# Shaping an antibody Fv against a Flavobacteriaceae acid protease

The starting design is an antibody Fv with no reliably predicted position on its target, an acid protease from Flavobacteriaceae. Every structure and binding effect described here comes from computational prediction, not from laboratory measurement.

Target sequence: MSSLRSLLEDADFTRLSLKKTLTLHYKVLAKINGCTCWLIVDTGASTSCINLDEAENLKMQFSESEIKATGAGASDLQTQISEGNALKLGAWKRTNMSFIVMDLSHVNAGLAQAGEDPIIGILGADVLKQARAVIDYGRNCMYFKM

Starting design: VH: QVQLQESGPGLVKPSETLSLTCTVSGFSDTSIPIHWVRQAPGKGLEWLGVIYYNGDSHYNTPFTSRLTISVDTSKNQFSLKLSSVTAADTAVYYCARSVSFALLHWGQGTLVTVSS VL: EIVLTQSPDFQSVTPKEKVTITCRASQSVKFLLHWYQQKPDQSPKLLIKHASKLVSGIPSRFSGSGSGTDFTLTINSLEAEDAATYYCQQSNSLPWTFGQGTKLEIK

Co-folded model of the target and the binder:
């Protein structure tokens, strides 16, 4: 056994490349509903979310129920739940995924000040836990259990 | 700045195919989604359909059998074809780009008259 | 399909007055309701997005309110240049739909 990669791939994990941003975050290439996008990998975010400005481009639809605010102290925030989405990261695929859709303009303003492109969304602990993610910061990659 | 320009013939004969092009400039990688909207003389706005950059589309129900919207991503050009036209299809046709579910950027529109 | 009904269809108004236009949806469109201004022989122009958010470059005399099924566009001090037809539009559900329009004229 010579590498972490071979151990994990033998255990039915798939390797996903990460790209470091200018703000020292890591992003991963994904497809949501067949549309390619970059997501910030954030183990500190409990749920995965998508910027409202980008949700239409990802062909997201909102649930039929009334708007449910999910942020504390954020009665003015327009937050929605999008259900039934397809999510693909490399060979790892899932359907019926839910995302919080919310205004991420404040995050993108900070990235713009650092010269970084705007993000589409955040891949949070809900997906990372479901995928049994192993993040290898030293190799700029992560592994998802197939 | 993002700019949209409709082009195509202004006169189309009944039963033929109306064919229009929307050219999008000033924005290379986020020019989508593109919508087509029409307005008959003296009437309101009618949404026709949308196309996403990957080529997926959705058409308003009355048009599903006659309407084709397509994209050439190498040229940032979007096409509308409406087959079997009648006088009822006489309208100004707009292409428009949506941002965050609202139609932010509009072309000037082009009048298409269906007449013998 | 979601039907949007505007009221009134037409209004003749005096400059400096407050103008209110309503839009009622046949079912909830949540906050995904937008307002457009269209002057004769021009393309529609987005004024208000997401029920209440003023678009950059639009004069602050325009405002929007409402959620769910009942929405209002307000012009707080009408200018002569505001003579136009105003449309509401929903993007909550495909197909997207427009209201029938409200024409404002200046006395």

The prefixes H: and L: mark the binder's heavy and light chains, and unprefixed residues belong to the target. Numbering runs sequentially along each chain.

## H:p.Pro33Asp, H:p.His35Asn and H:p.Phe101Leu

What do these substitutions in CDR-H1 and CDR-H3 do to affinity? Predicted affinity decreases, so the starting design remains the current lead. Neither design can be placed reliably, which leaves no contacts to explain the difference.

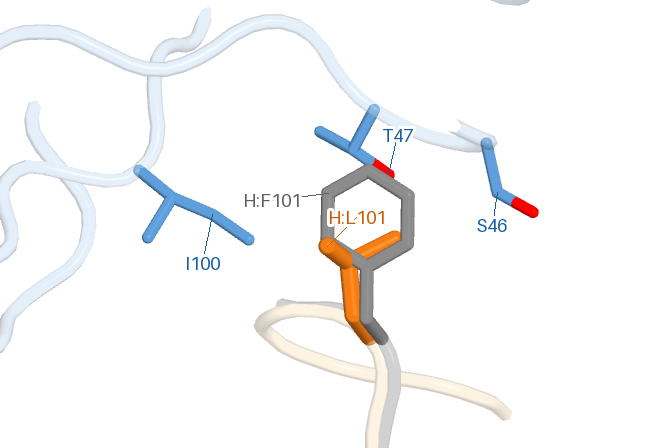
H:p.Phe101Leu is shown with the old binder laid onto the new pose, the old side chain gray, the new one orange, and target Ser46, Thr47 and Ile100 blue. These views use one predicted model apiece and draw its polar contacts as dashes; the description keeps to bonds found in a majority of the models.

## H:p.Ser31Asn and H:p.Asp56Thr

Consider this pair. Does it raise, lower or preserve binding? It raises predicted binding and becomes the current lead. A defined pose emerges, with H:Asn31 in CDR-H1 resting against Asn57 and H:Thr56 in CDR-H2 grazing Lys59. Either substitution, or both, could be responsible.

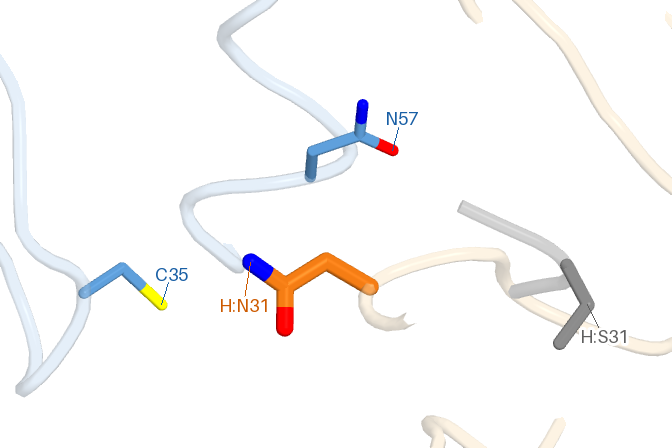
H:p.Ser31Asn appears with target Cys35 and Asn57, the old binder laid onto the new pose.

## H:p.Tyr52Lys

Does binding go down after H:p.Tyr52Lys? Yes, predicted binding falls sharply, and the tyrosine stays. In CDR-H2 its ring lies against Lys59, whereas the lysine variant has no dependable pose. Replacing a broad packing surface with a positive charge beside another lysine is the likely problem.

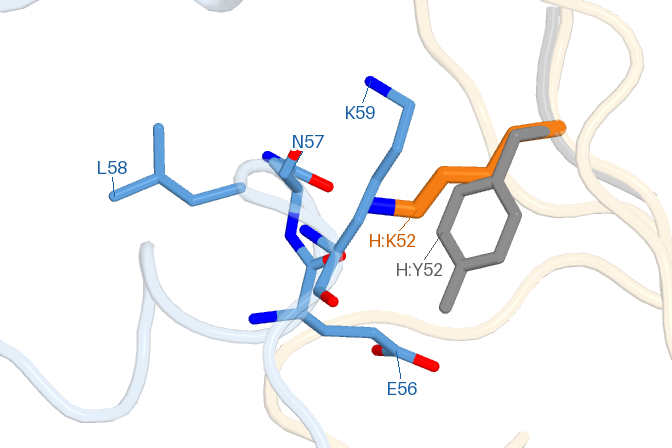
H:p.Tyr52Lys is laid onto the earlier pose, with target Glu56, Asn57, Leu58 and Lys59.

## L:p.Lys30Ser

Is it fair to say that L:p.Lys30Ser outperforms the current lead? Yes, it does in the prediction, and it is carried forward. This CDR-L1 position gives up a hydrogen bond to the Thr79 backbone but still meets Gln80, while L:His50 gains a backbone hydrogen bond to Gln78. The smaller side chain may let the light chain settle more comfortably.

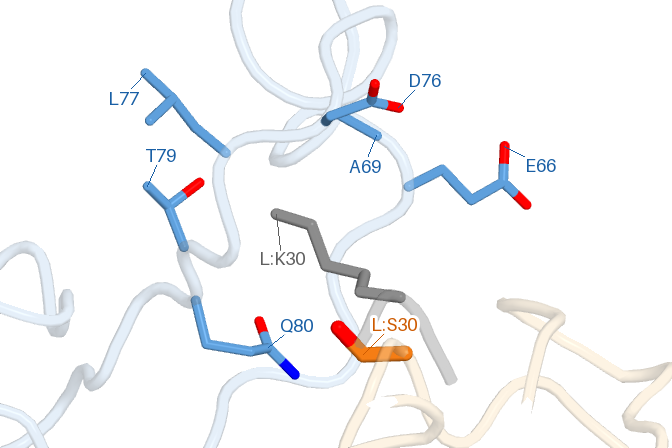
L:p.Lys30Ser is shown with target residues including Glu66, Thr79 and Gln80.

## H:p.Asn31Gln and H:p.Tyr52Arg

Do these two substitutions help or hurt? They hurt predicted binding and are dropped. H:Gln31 presses more closely against Asn57, H:Asp29 gains a hydrogen bond to that residue, and H:Arg52 bonds to the Glu56 backbone while still contacting Lys59. However, L:Phe31 loses Gln80. That loss, or the positive charge near Lys59, may outweigh the gains.

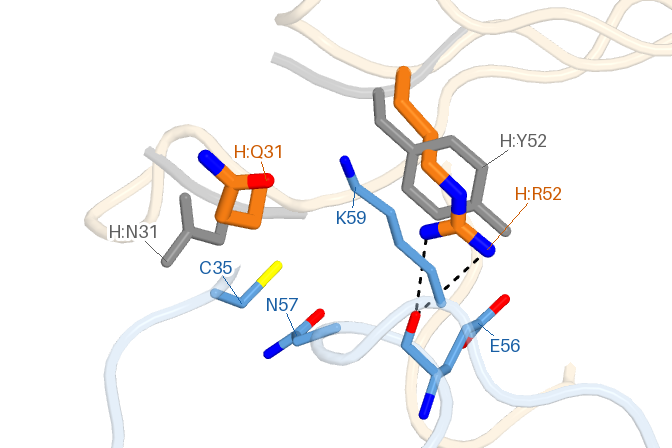
H:p.Asn31Gln and H:p.Tyr52Arg appear with target Cys35, Glu56, Asn57 and Lys59.

## L:p.Phe31Leu

Does L:p.Phe31Leu improve recognition of the target? No, modelled recognition worsens greatly, so phenylalanine stays. Its ring reaches from CDR-L1 across Leu52, Gln78, Thr79 and Gln80, and with leucine the pose becomes uncertain. Hydrophobicity alone seems insufficient without the ring's breadth.

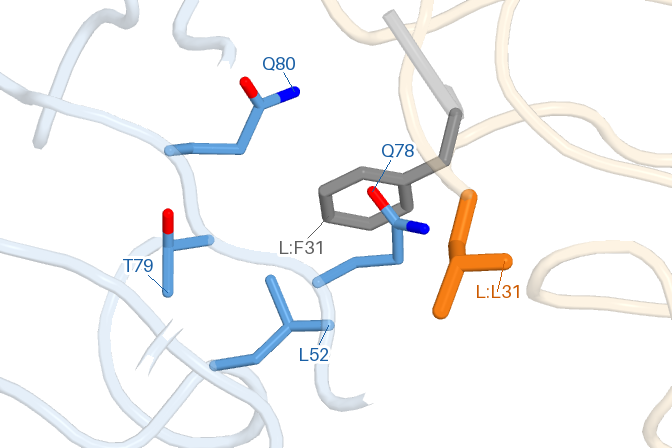
L:p.Phe31Leu is shown with target Leu52, Gln78, Thr79 and Gln80.

## H:p.Tyr52Lys, H:p.Asn54Glu and L:p.Trp96Lys

How does affinity respond to this trio? Computed affinity decreases, and the current lead stands. L:Lys96 in CDR-L3 forms a salt bridge with Glu56, but H:Lys52 leaves Lys59 for the Asn57 backbone, and H:Glu54 finds no lasting partner. The pose shifts, adding light-chain contacts with Phe62 while losing packing at Glu56, Thr79 and Gln80. The new salt bridge apparently cannot pay for the rearrangement.

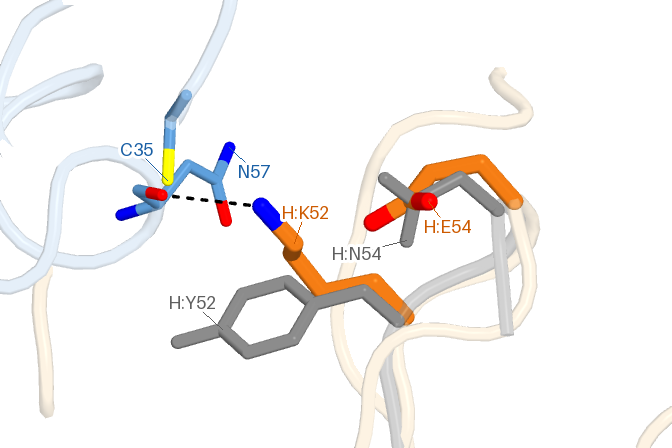
H:p.Tyr52Lys and H:p.Asn54Glu appear with target Cys35 and Asn57, the old binder laid onto the new pose.

## H:p.Pro33Ile

Take H:p.Pro33Ile. Does it raise, lower or preserve binding? It raises predicted binding and joins the current lead. Both side chains sit against Glu56 from CDR-H1, so the contacts do not explain the gain. Isoleucine might fill the space better or free the backbone from proline's constraint.

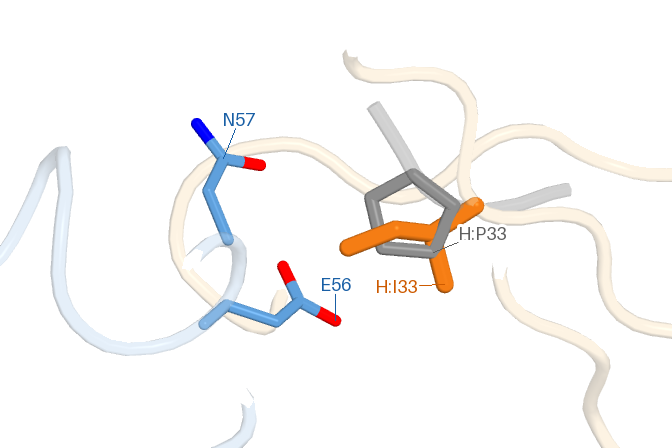
H:p.Pro33Ile is shown with target Glu56 and Asn57.

## H:p.His58Ser

Does binding drop with H:p.His58Ser? No, predicted binding stays about level, and the current lead is unchanged. The CDR-H2 histidine only brushes Gln61, and serine makes no persistent contact, suggesting that this touch contributes little.

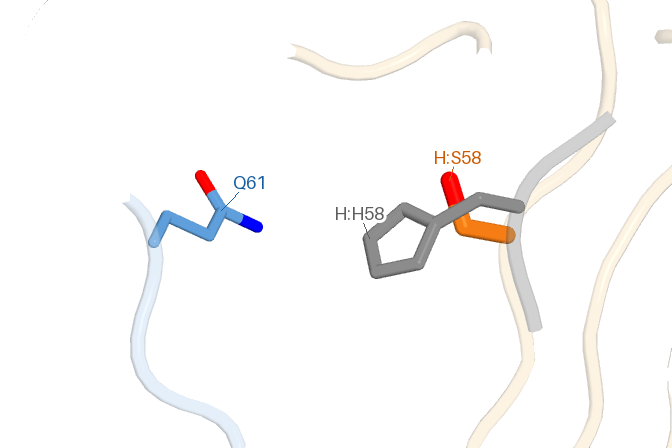
H:p.His58Ser appears with target Gln61.

## H:p.Phe101Gly and L:p.Leu32Pro

Can we say this design outperforms the current lead? No, it is predicted to underperform by a wide margin and is set aside. H:Phe101 in CDR-H3 nestles among Leu52, Ala55, Glu56 and Phe62, and L:Leu32 in CDR-L1 also meets Phe62. With both replaced, no reliable pose remains. Glycine removes the ring and proline may distort its loop, but their effects cannot be separated here.

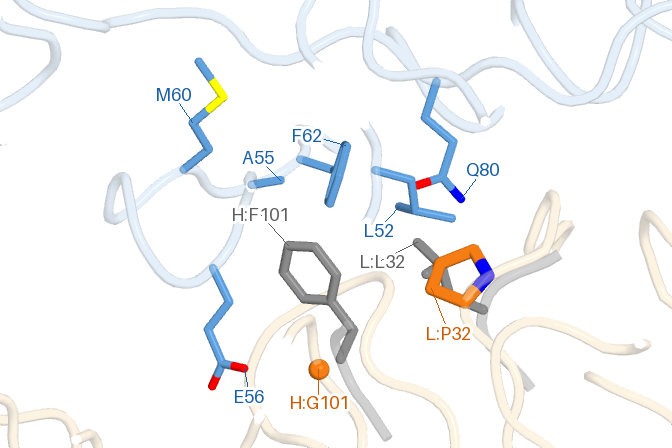
H:p.Phe101Gly and L:p.Leu32Pro are shown with target Leu52, Ala55, Glu56, Met60, Phe62 and Gln80.

## H:p.Asn54Asp, H:p.His58Arg and L:p.Gln27His

Does this combination help or hurt? It helps predicted binding, and all three substitutions are carried forward. Where asparagine only skimmed Lys59, H:Asp54 in CDR-H2 forms a salt bridge, and H:Thr56 adds a hydrogen bond to the same lysine. H:Arg58 remains marginal at Gln61, and L:His27 loses a faint contact with Glu64. Charge pairing is the plausible cause, though no design isolates it.

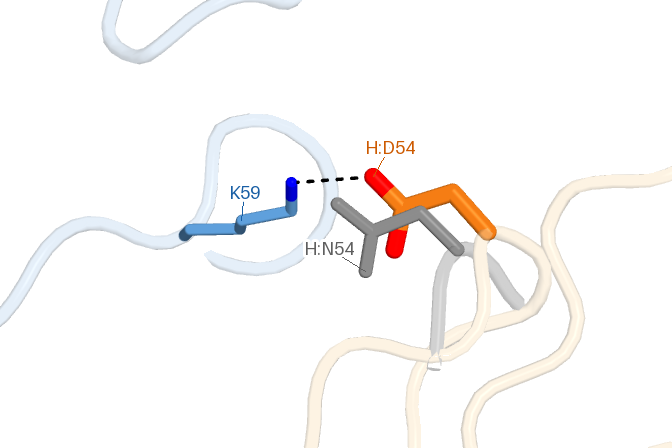
H:p.Asn54Asp appears with target Lys59.

## H:p.Thr56Asp, L:p.Val55Ile and L:p.Leu94Asn

Do these substitutions confer better recognition? No, modelled recognition is essentially unaffected, and they are not kept. H:Asp56 trades threonine's hydrogen bond to Lys59 for a salt bridge, perhaps adding little because H:Asp54 already pairs with that charge. Like their predecessors, L:Ile55 in CDR-L2 has no stable contact and L:Asn94 in CDR-L3 scarcely reaches Gln61.

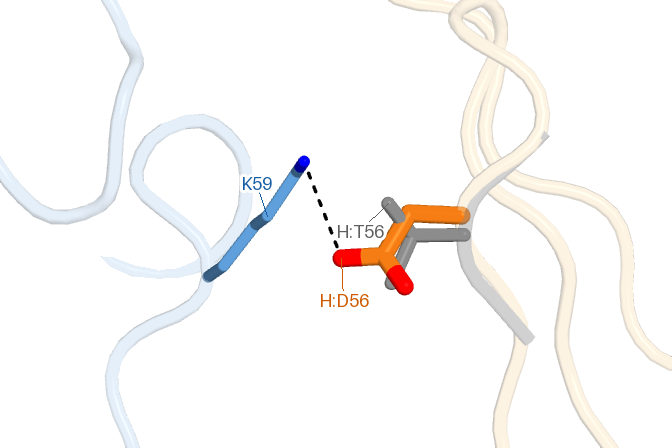
H:p.Thr56Asp is shown with target Lys59.

## L:p.Ser30Leu, L:p.Leu32Asp and L:p.His50Tyr

What is the effect of these light-chain substitutions on affinity? Predicted affinity decreases, so the current lead holds. L:Leu30 still meets Gln80, but L:Asp32 abandons Phe62 to hydrogen-bond with Gln80. L:Tyr50 in CDR-L2 keeps Leu52 yet loses the backbone bond to Gln78. Nearby, L:Phe31 loses Leu52 and L:Asn92 its bond to Gln80. A charge beside the hydrophobic patch may be part of the cost.

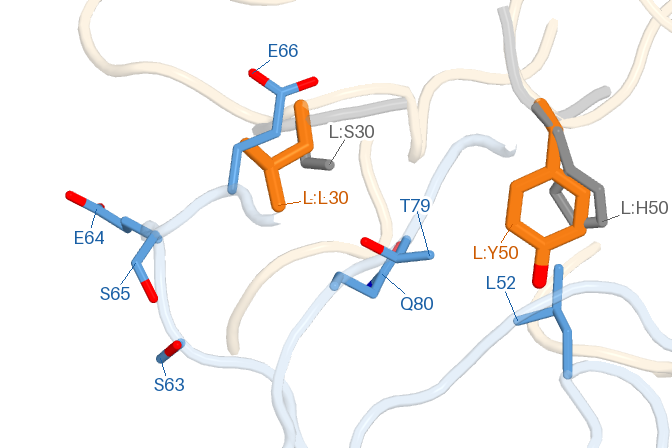
L:p.Ser30Leu and L:p.His50Tyr appear with target residues including Leu52, Thr79 and Gln80.

## H:p.Phe101Thr

Consider H:p.Phe101Thr. Is binding raised, lowered or preserved? Predicted binding is lowered severely, and phenylalanine is retained. Threonine keeps the backbone hydrogen bond to Glu56 but loses the ring's packing, and H:Ser100 loses its own backbone bond to Glu56. New contacts from H:Ile33 to Asn57, and from H:His35 and L:Trp96 to Glu56, do not compensate. The ring appears to be an anchor, consistent with the poorer designs carrying leucine or glycine here.

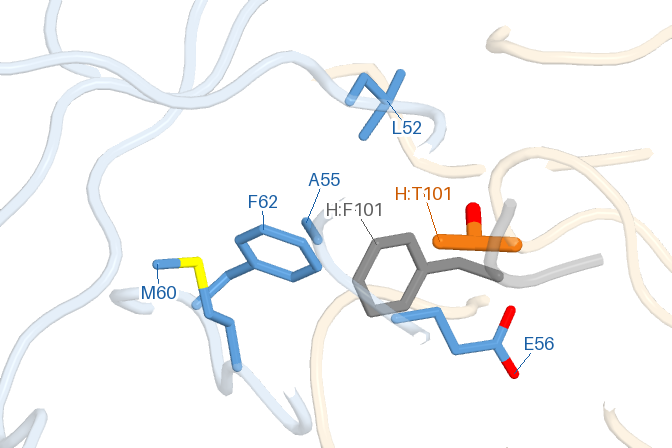
H:p.Phe101Thr is shown with target Leu52, Ala55, Glu56, Met60 and Phe62.

## What does this target want?

The best design combines H:p.Ser31Asn, H:p.Pro33Ile, H:p.Asn54Asp, H:p.Asp56Thr, H:p.His58Arg, L:p.Gln27His and L:p.Lys30Ser. It is predicted to bind far better than the start, through a confidently modelled interface.

Final design: VH: QVQLQESGPGLVKPSETLSLTCTVSGFSDTNIIIHWVRQAPGKGLEWLGVIYYDGTSRYNTPFTSRLTISVDTSKNQFSLKLSSVTAADTAVYYCARSVSFALLHWGQGTLVTVSS VL: EIVLTQSPDFQSVTPKEKVTITCRASHSVSFLLHWYQQKPDQSPKLLIKHASKLVSGIPSRFSGSGSGTDFTLTINSLEAEDAATYYCQQSNSLPWTFGQGTKLEIK

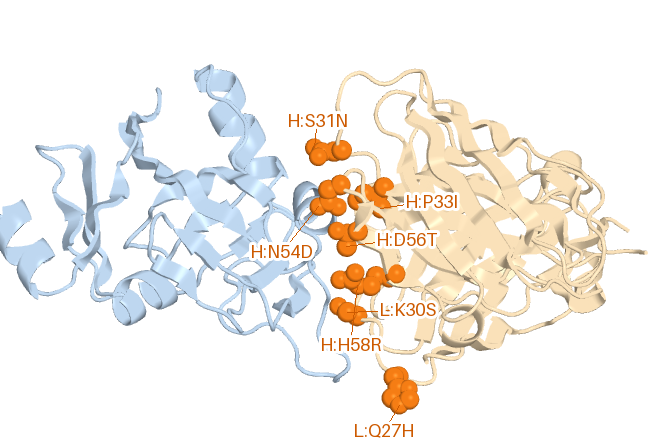
The final complex shows the target in pale blue and the binder in pale orange, with side chains that differ from the start as orange spheres.

Above all, the predictions favor aromatic rings: H:Phe101 against Leu52, Ala55, Glu56 and Phe62, L:Phe31 across Leu52 and Gln78 to Gln80, and H:Tyr52 along Lys59. They also favor isoleucine at H:33, a small serine at L:30 and, less certainly, hydrophobic L:Leu32 beside Phe62.

Polar partners surround this modelled core. H:Asp54 and H:Thr56 hold Lys59, H:Asn31 meets Asn57, H:Ser98 and H:Ser100 bond to Glu56, and H:Ser100 also reaches Asp53. L:His50 bonds to Gln78, L:Asn92 bonds to Gln80, and L:Lys53 pairs with Asp103, although these contacts are not tested individually.

The predictions disfavor shrinking the aromatic anchors, placing positive charge at H:52 beside Lys59, and gaining polar contacts at the expense of established packing.